Client: The target is 2-amino-4-hydroxy-6-hydroxymethyldihydropteridine diphosphokinase from Synechococcales.

Target sequence: MSTAIALGANLGDPIATLTAVRPRLAAAVRAWAGASRDDPGSSRHPPLRWSPLFRTAPVGGPPGQPPYVNAVLLTSLPPTADPMALLLALQRLEAAFDRRRQERWGPRSLDLDLLWCGGHRCESAALWLPHPRWQQRAFVLAPLAALMPEVVPPGAEKSVAELLAAVSGREDAEPAPERLAPRPGWPE

Starting minibinder: MILEIEPREEEEGEYEDFYVLITYRDKDGEEREFFARHRKYRDLGVDAEEVFAFLVEVFEASQ

This is the structural model for those sequences.
């Protein structure tokens, strides 16, 4: 069973934003996974799998938005996973990056979305799992397809590759996400 | 210590954005601001008070 987190940014230098958050997100996920283990003294870390960066067209926002850069992080489900604790950690990171801009009430500089957390299901004000529309968004599906094209994730009935093909084949399809080359701070 | 909480909610397309701006005094006596936000799909119909309570929890976990 896996846990998936989507990353997105479009303001200022979005590649720099995602590069800056990557080590902090890794630490937060590892701390969360360690707190959820039966053996907290273990030095083993869960494997973290990072998709390539993708440049994507903005969807559903005000006109004139700059392009997004998106990625996905996959990790294993800890034995006693607490998705709410993970959401809290993600929200703390988003808040920290908003403070860097020193512009209150302004547009988001970083989006971190919990897509699924194993087989957990939740429909609360703070947390909705699996994420309600992840299967409909190319900016989520393309990064996932780079990591797990043949997998059928929690809450889905088709593989990631099949879902991506369906979204891409629509008459009103968004432009295809552009896979970016690896770079310092975001290797393969 | 929290001095003021200013909640705000805004609609944008298919989303509803929830924000808090918290004015607080830190342990050194300095007045500070904390800003956090949470986005939901509008058609989910979530309770705004519960989202604001969650954002206050984010503040407390950040201190």
């Amino acid at each position: 069973m896996s846990t998936a987190i989507a990353l997105g940014a479009n303001l200022g230098d979005p590649i720099a934003t995602l590069t800056a958050v990557r080590p902090r997100l890794a630490a937060a996920v590892r701390a969360w996974a360690g707190a959820s283990r039966d053996d907290p003294g273990s030095s083993r870390h869960p494997p973290l799998r990072w998709s390539p960066l993708f440049r994507t067209a903005p969807v559903g926002g005000p006109p004139g938005q700059p392009p997004y850069v998106n990625a996905v992080l996959l990790t294993s489900l800890p034995p006693t996973a607490d998705p709410m604790a993970l959401l809290l950690a993600l929200q703390r990171l988003e808040a920290a990056f908003d403070r860097r801009r020193q512009e209150r009430w302004g547009p988001r500089s970083l989006d971190l979305d919990l897509l699924w957390c194993g087989g957990h299901r939740c429909e609360s004000a703070a947390l909705w799992l699996p994420h309600p529309r992840w299967q409909q968004r190319a900016f989520v599906l393309a990064p996932l397809a780079a990591l797990m094209p043949e997998v059928v994730p929690p809450g889905a009935e088709k593989s990631v590759a099949e879902l991506l093909a369906a979204v891409s084949g629509r008459e009103d399809a968004e432009p295809a996400p552009e896979r970016l080359a690896p770079r310092p701070g975001w290797p393969e | 210590m929290i001095l003021e909480i200013e909640p705000r909610e805004e609609e944008e397309g298919e989303y509803e954005d929830f924000y808090v701006l918290i004015t607080y005094r830190d342990k050194d006596g300095e007045e500070r601001e904390f800003f956090a936000r949470h986005r939901k799909y509008r058609d989910l119909g979530v309770d705004a008070e519960e989202v604001f309570a969650f954002l206050v929890e984010v503040f407390e976990a950040s201190q």

Consultant: The structures here are computed, not measured, and so is every verdict on whether a swap helps binding, hurts it or leaves it alone.

Client: With the starting binder as the baseline, what does Glu14→Arg do?

Consultant: Glu14 sits in a binder loop and forms salt bridges with the target's Arg133 and Arg137. Predicted binding is far weaker for the mutant. The model cannot place it reliably, so its contacts are unknown, but a positive charge facing two arginines probably turns attraction into repulsion.

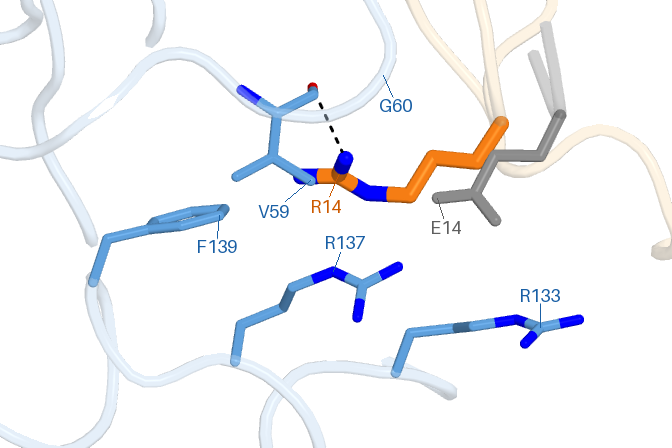
Glu14→Arg near the target's Arg133 and Arg137, with the old side chain gray, the new one orange and target residues blue. Only one of the repeated predictions is pictured each time, with dashes for its possible hydrogen bonds; only those that persist from model to model count as bonds in the text.

Client: What about Glu6→Ala?

Consultant: Glu6, on the binder's first strand, lies against the target's Trp105. This mutant scores far below the baseline. Alanine makes no lasting target contact, and elsewhere binder Lys40 loses a backbone hydrogen bond to target Ala126 while binder Leu44 gains contact with target Pro132. Leaving the tryptophan less covered may contribute, though it need not be the whole explanation.

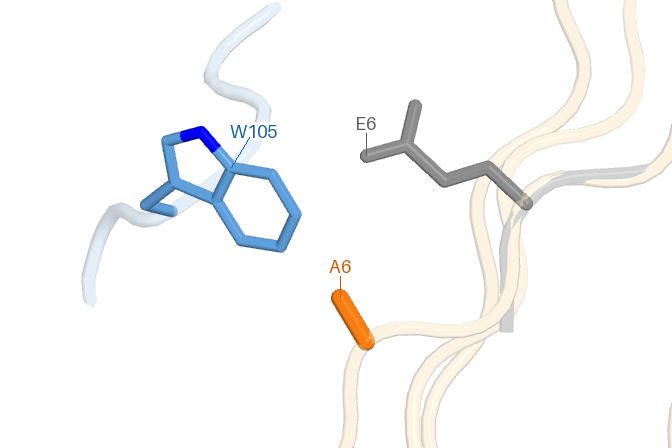
Glu6→Ala beside the target's Trp105, with the old binder overlaid on the new pose.

Client: And Glu14→Lys?

Consultant: This replaces the same glutamate that pairs with the target's Arg133 and Arg137. Predicted affinity decreases sharply. Lysine puts its positive charge near Arg137, and binder Ala61 loses its contacts with target Leu88 and Arg92. With both basic replacements faring badly, the position appears to need its negative charge.

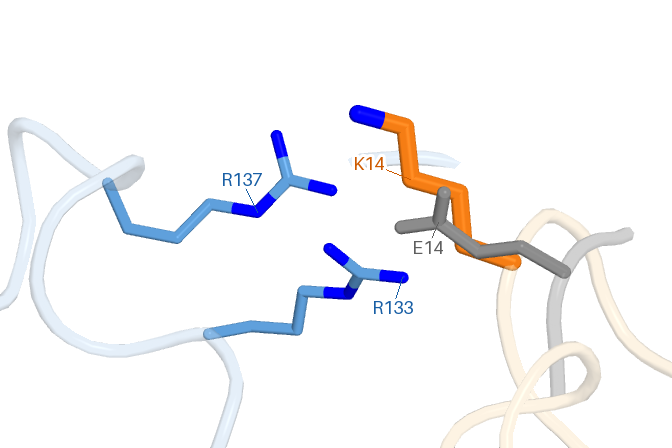
Glu14→Lys with the target's Arg133 and Arg137.

Client: How does Glu6→Met fare?

Consultant: Again the binder gives up the glutamate resting on the target's Trp105. The mutant ranks far worse. Methionine still touches the tryptophan, although binder Arg8 no longer does. So contact alone is not enough at position 6. Both alanine and methionine remove the charge, which may help position neighboring side chains, but the contacts do not establish that.

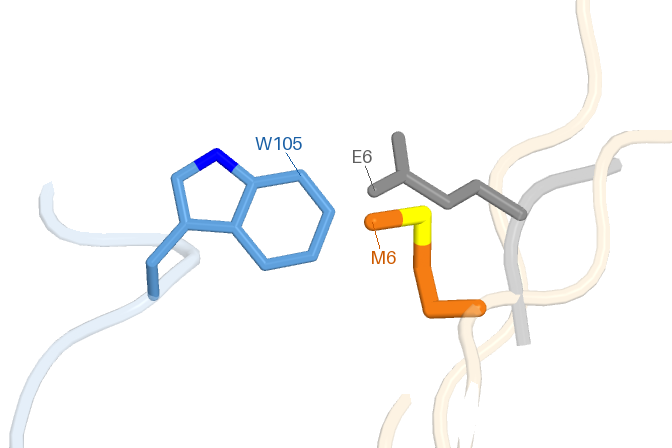
Glu6→Met beside the target's Trp105.

Client: What happens with Tyr41→Gln?

Consultant: Tyr41, on the binder's third strand, rests against His131, Pro132 and Arg133 in a target loop. Predicted binding is weaker. Glutamine keeps contact with Pro132 and Arg133, even hydrogen-bonding to the latter, but misses His131. A broad aromatic ring probably covers this patch better than a narrow, flexible amide.

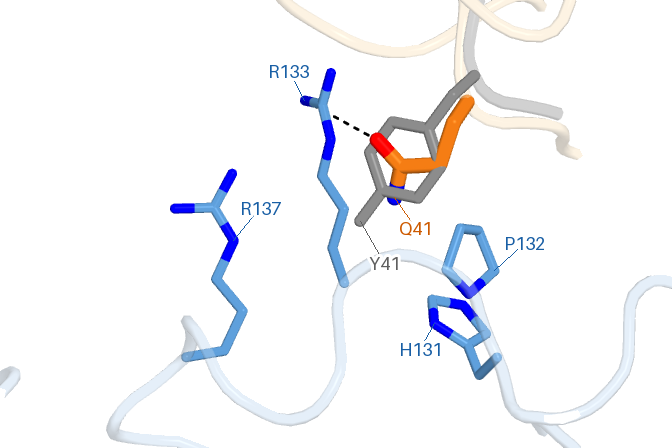
Tyr41→Gln with the target's His131, Pro132 and Arg133.

Client: What of Val58→Asp?

Consultant: Val58 is on the binder's helix, nestled against Leu88, Gln91 and Arg92 of a target helix. Predicted affinity is much lower. Aspartate still touches Leu88 and forms a salt bridge with Arg92, but binder Phe34 separates from target Ala95, and binder Ala61 from target Leu88 and Arg92. The new bridge probably cannot repay the cost of putting a charge into a greasy contact.

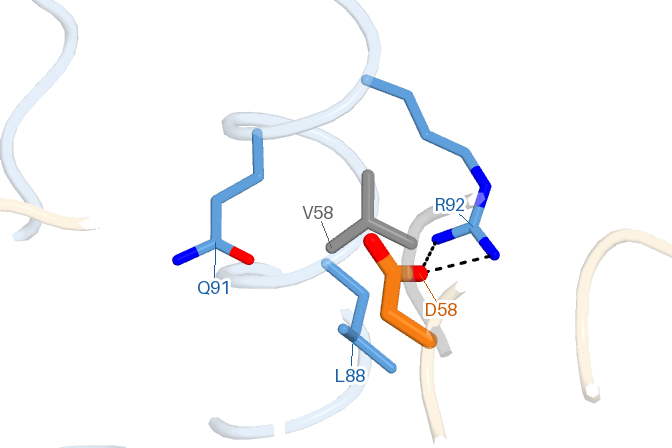
Val58→Asp with the target's Leu88, Gln91 and Arg92.

Client: How about His38→Arg?

Consultant: His38, on the binder's third strand, hydrogen-bonds to the target's Gln91 and to the backbone of Ala126, which it also leans on. Predicted affinity increases, and this mutant becomes the baseline. Arginine gives up the Gln91 bond but keeps the one to Ala126 and reaches target Leu87. Its length plausibly lets it combine nonpolar contact with hydrogen bonding. The gain comes even though binder Lys40 loses its bond to target Ala126 and binder Tyr41 slips off target His131.

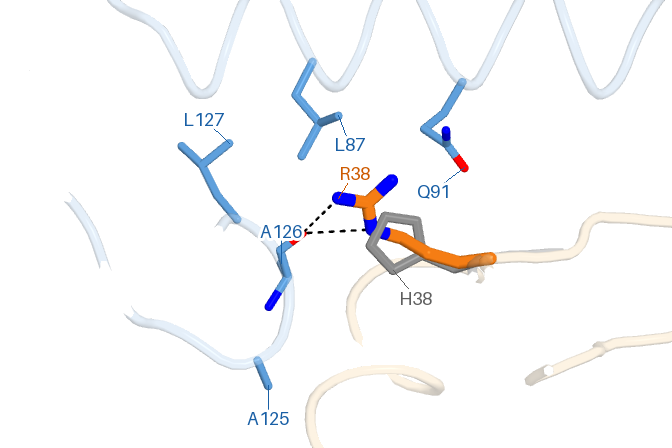
His38→Arg with the target's Leu87, Gln91 and Ala126.

Client: With Arg38 in place, what does Asp43→Glu do?

Consultant: Asp43, in a binder loop, forms a salt bridge with the target's Arg133. The mutant ranks about level with the baseline and is not kept. Glutamate makes the same bridge, while binder Tyr15 loses contact with target Gly60. The loop seems to accommodate an acid of either length.

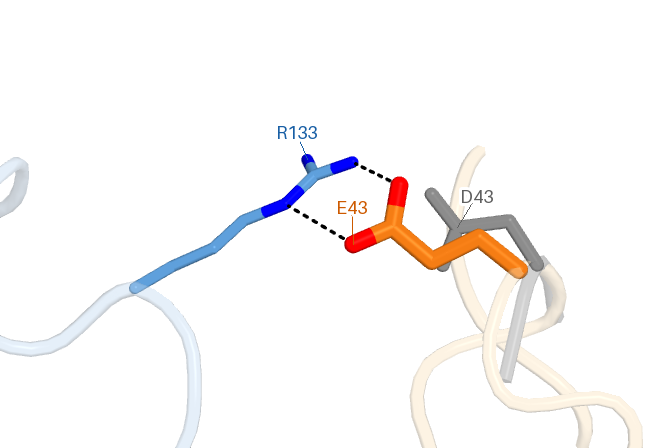
Asp43→Glu beside the target's Arg133.

Client: And Asp47→Pro?

Consultant: Asp47 lies in the loop before the binder's helix and only grazes the target's Ala125. Predicted binding is essentially unchanged, so aspartate stays. Proline is just as peripheral. Small gains elsewhere, including binder Leu44 against target Pro132 and binder Val46 against target Trp128, bring no clear benefit.

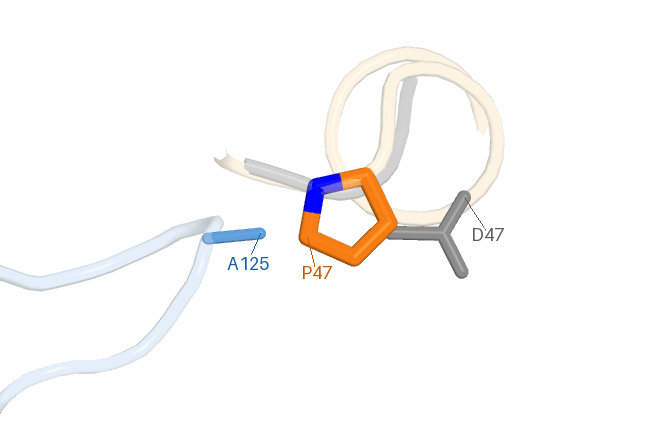
Asp47→Pro near the target's Ala125.

Client: What comes of Arg8→Asn?

Consultant: Arg8, on the binder's first strand, lies against the target's Trp105. The swap scores far below the baseline. Asparagine hardly reaches the ring, binder Leu21 loses it too, and binder Glu12 and Tyr15 leave target Pro62 and Gly60. New contacts, including a salt bridge from binder Glu4 to target Arg104, do not compensate. Arginine's reach and flat, charged tip probably suit the aromatic ring in a way a short amide cannot.

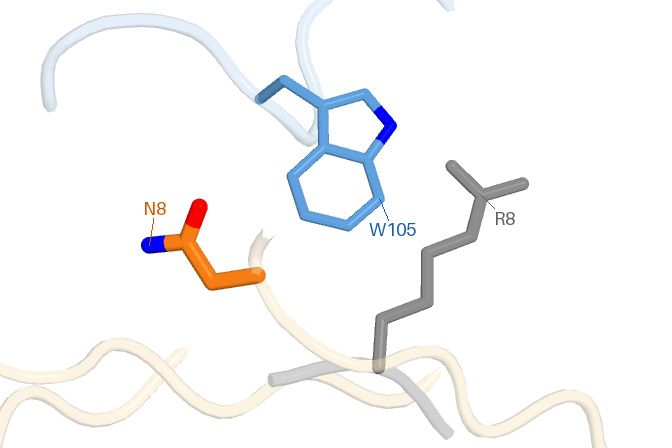
Arg8→Asn beside the target's Trp105, with the old binder overlaid on the new pose.

Client: What about Val58→Gln?

Consultant: This is the binder valine that meets the target's Leu88, Gln91 and Arg92. Predicted binding is much weaker. Glutamine touches Leu88 and hydrogen-bonds to Gln91 but loses Arg92. Other contacts shift both ways, with binder Phe54 leaving target Met84 and binder Phe34 leaving target Ala95. Since a neutral polar residue suffers just as aspartate does, the site probably prefers a compact nonpolar side chain.

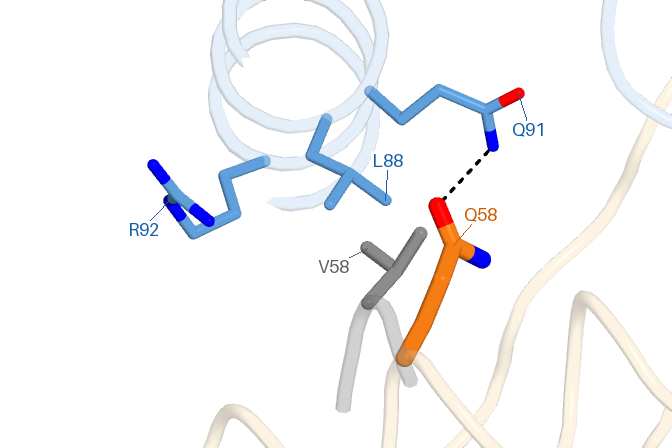
Val58→Gln with the target's Leu88, Gln91 and Arg92.

Client: How does Lys40→Met turn out?

Consultant: In the baseline, Lys40 on the binder's third strand hydrogen-bonds to the backbone of the target's Ala125. The mutant ranks better and becomes the new baseline. Methionine trades that bond for contact with target Ala126 and Trp128, and binder Tyr41 regains target His131. A flexible nonpolar chain likely suits the alanine and tryptophan better than a charged one.

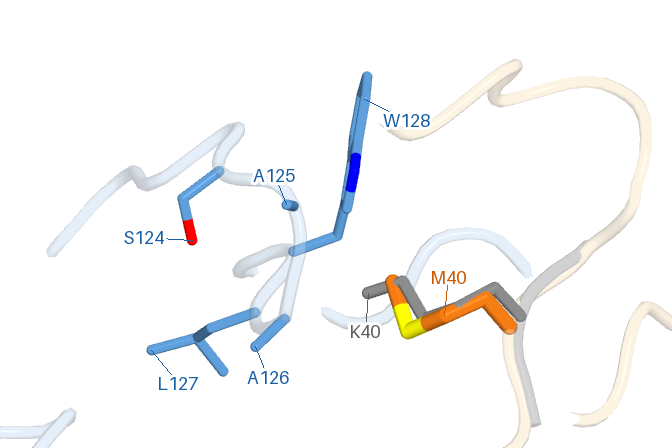
Lys40→Met with the target's Ala125, Ala126 and Trp128.

Client: On the binder carrying Arg38 and Met40, what does Glu57→Arg do?

Consultant: Glu57, on the binder's helix, just brushes the target's Leu88. Predicted affinity stays about the same, and the swap is not adopted. Arginine only skims target Met84 and Leu88, so its charge probably matters little here. Binder residues 12, 14 and 15 lose contacts around target Gly60 and Pro62 without evident cost.

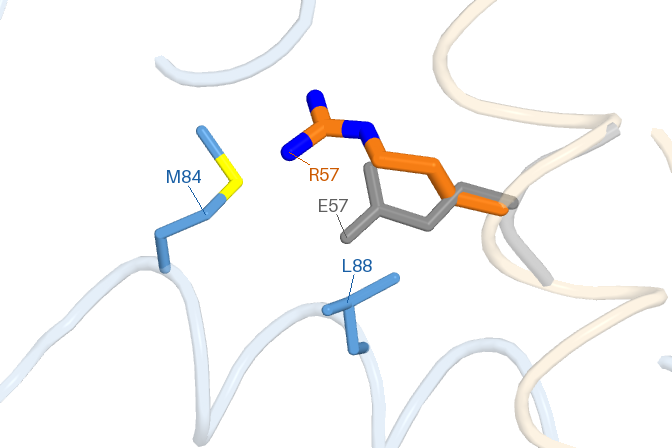
Glu57→Arg near the target's Met84 and Leu88.

Client: And Glu50→Phe?

Consultant: Glu50, also on the binder's helix, rests on the target's Ala125. Predicted affinity is lower. Phenylalanine touches the same alanine and finds no further partner. The contacts do not explain the drop, though a large ring may be left mostly exposed where glutamate is comfortable in water.

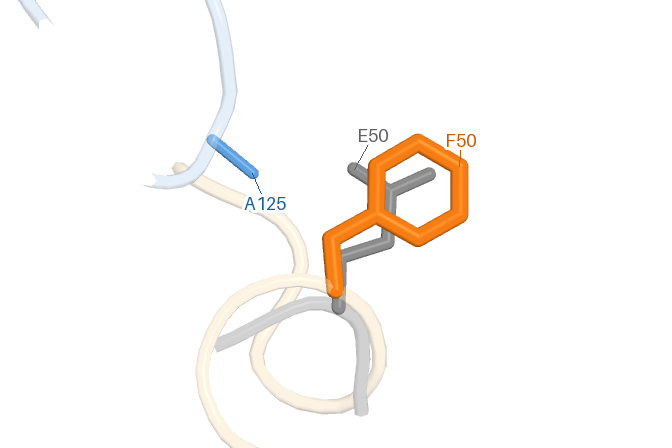
Glu50→Phe beside the target's Ala125.

Client: What happens with Tyr19→Ile?

Consultant: Tyr19, on the binder's second strand, is another residue against the target's Trp105. The mutant scores about even with the baseline, which keeps its tyrosine. Isoleucine maintains the contact, suggesting that nonpolar bulk is enough here without a ring or hydroxyl.

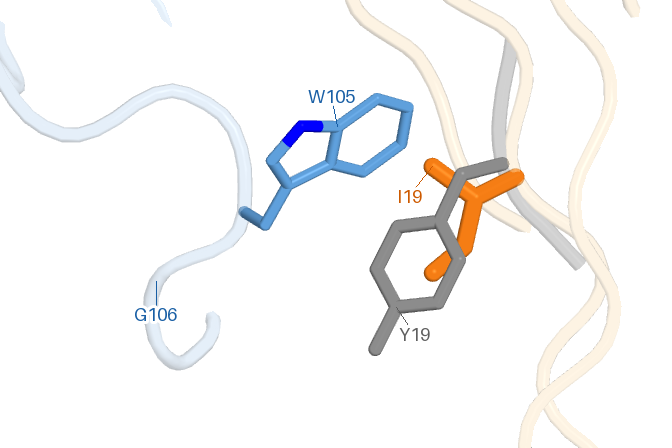
Tyr19→Ile with the target's Trp105 and Gly106.

Client: What about Glu4→Lys?

Consultant: Glu4, on the binder's first strand, has no lasting contact with the target. Predicted binding holds roughly steady, and the baseline stands. Lysine makes no lasting contact either, which probably explains the tolerance. Binder Glu14 leaves target Gly60 and binder Glu6 leaves target Trp105, another hint that the value of Glu6 lies in more than touching that ring.

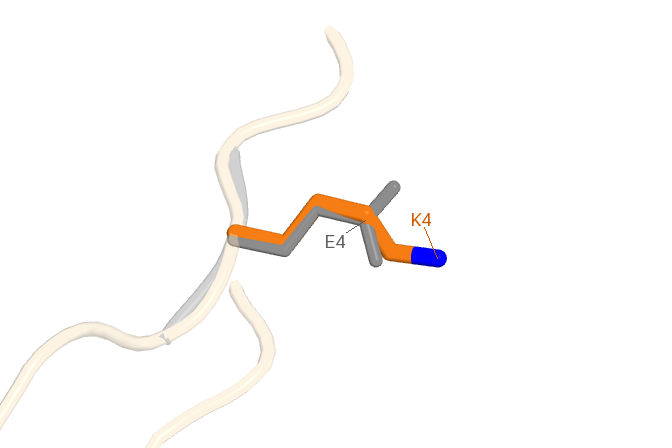
Glu4→Lys, with no target residue near enough to be drawn.

Client: Which design comes out best overall?

Consultant: The one carrying His38→Arg + Lys40→Met. Its predicted binding is far stronger than the starting binder's, and its interface is modelled with confidence.

Final sequence: MILEIEPREEEEGEYEDFYVLITYRDKDGEEREFFARRRMYRDLGVDAEEVFAFLVEVFEASQ

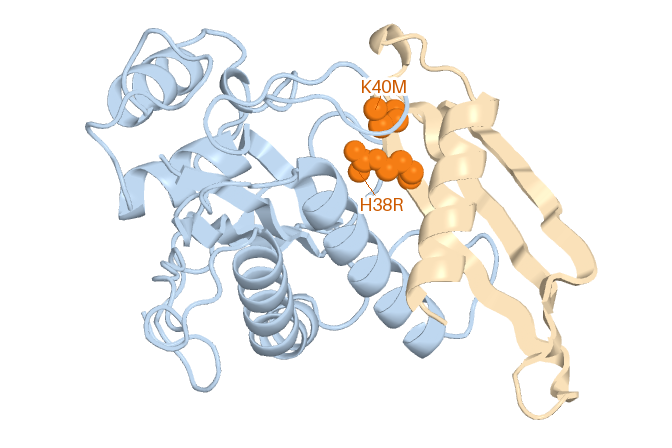
The final complex, with the target pale blue, the binder pale orange and the changed side chains, Arg38 and Met40, as orange spheres.

Client: So what does this target want from a binder?

Consultant: The predictions favor long side chains against the target's Leu87, Ala126 and Trp128: binder Arg38 for nonpolar contact plus a backbone hydrogen bond, and Met40 for nonpolar cover. Against the target helix bearing Leu88, Gln91 and Arg92, they favor compact, nonpolar Val58. Binder Phe54 also lies across that helix, though no swap tests it.

Near the target's Arg133 and Arg137, they favor an acid at binder position 14 and aromatic Tyr41, with either acid serving at 43. Around the target's Trp105, they favor keeping binder Glu6 and Arg8, while position 19 accepts tyrosine or isoleucine. Binder positions 4, 47 and 57, which make little or no contact, tolerate the swaps tried.

They argue against a positive charge at binder position 14, a polar residue at 58, a short amide at 8, alanine or methionine at 6, and phenylalanine at 50. They also disfavor trading a good fit for a new hydrogen bond or salt bridge, as the swaps at 41 and 58 illustrate.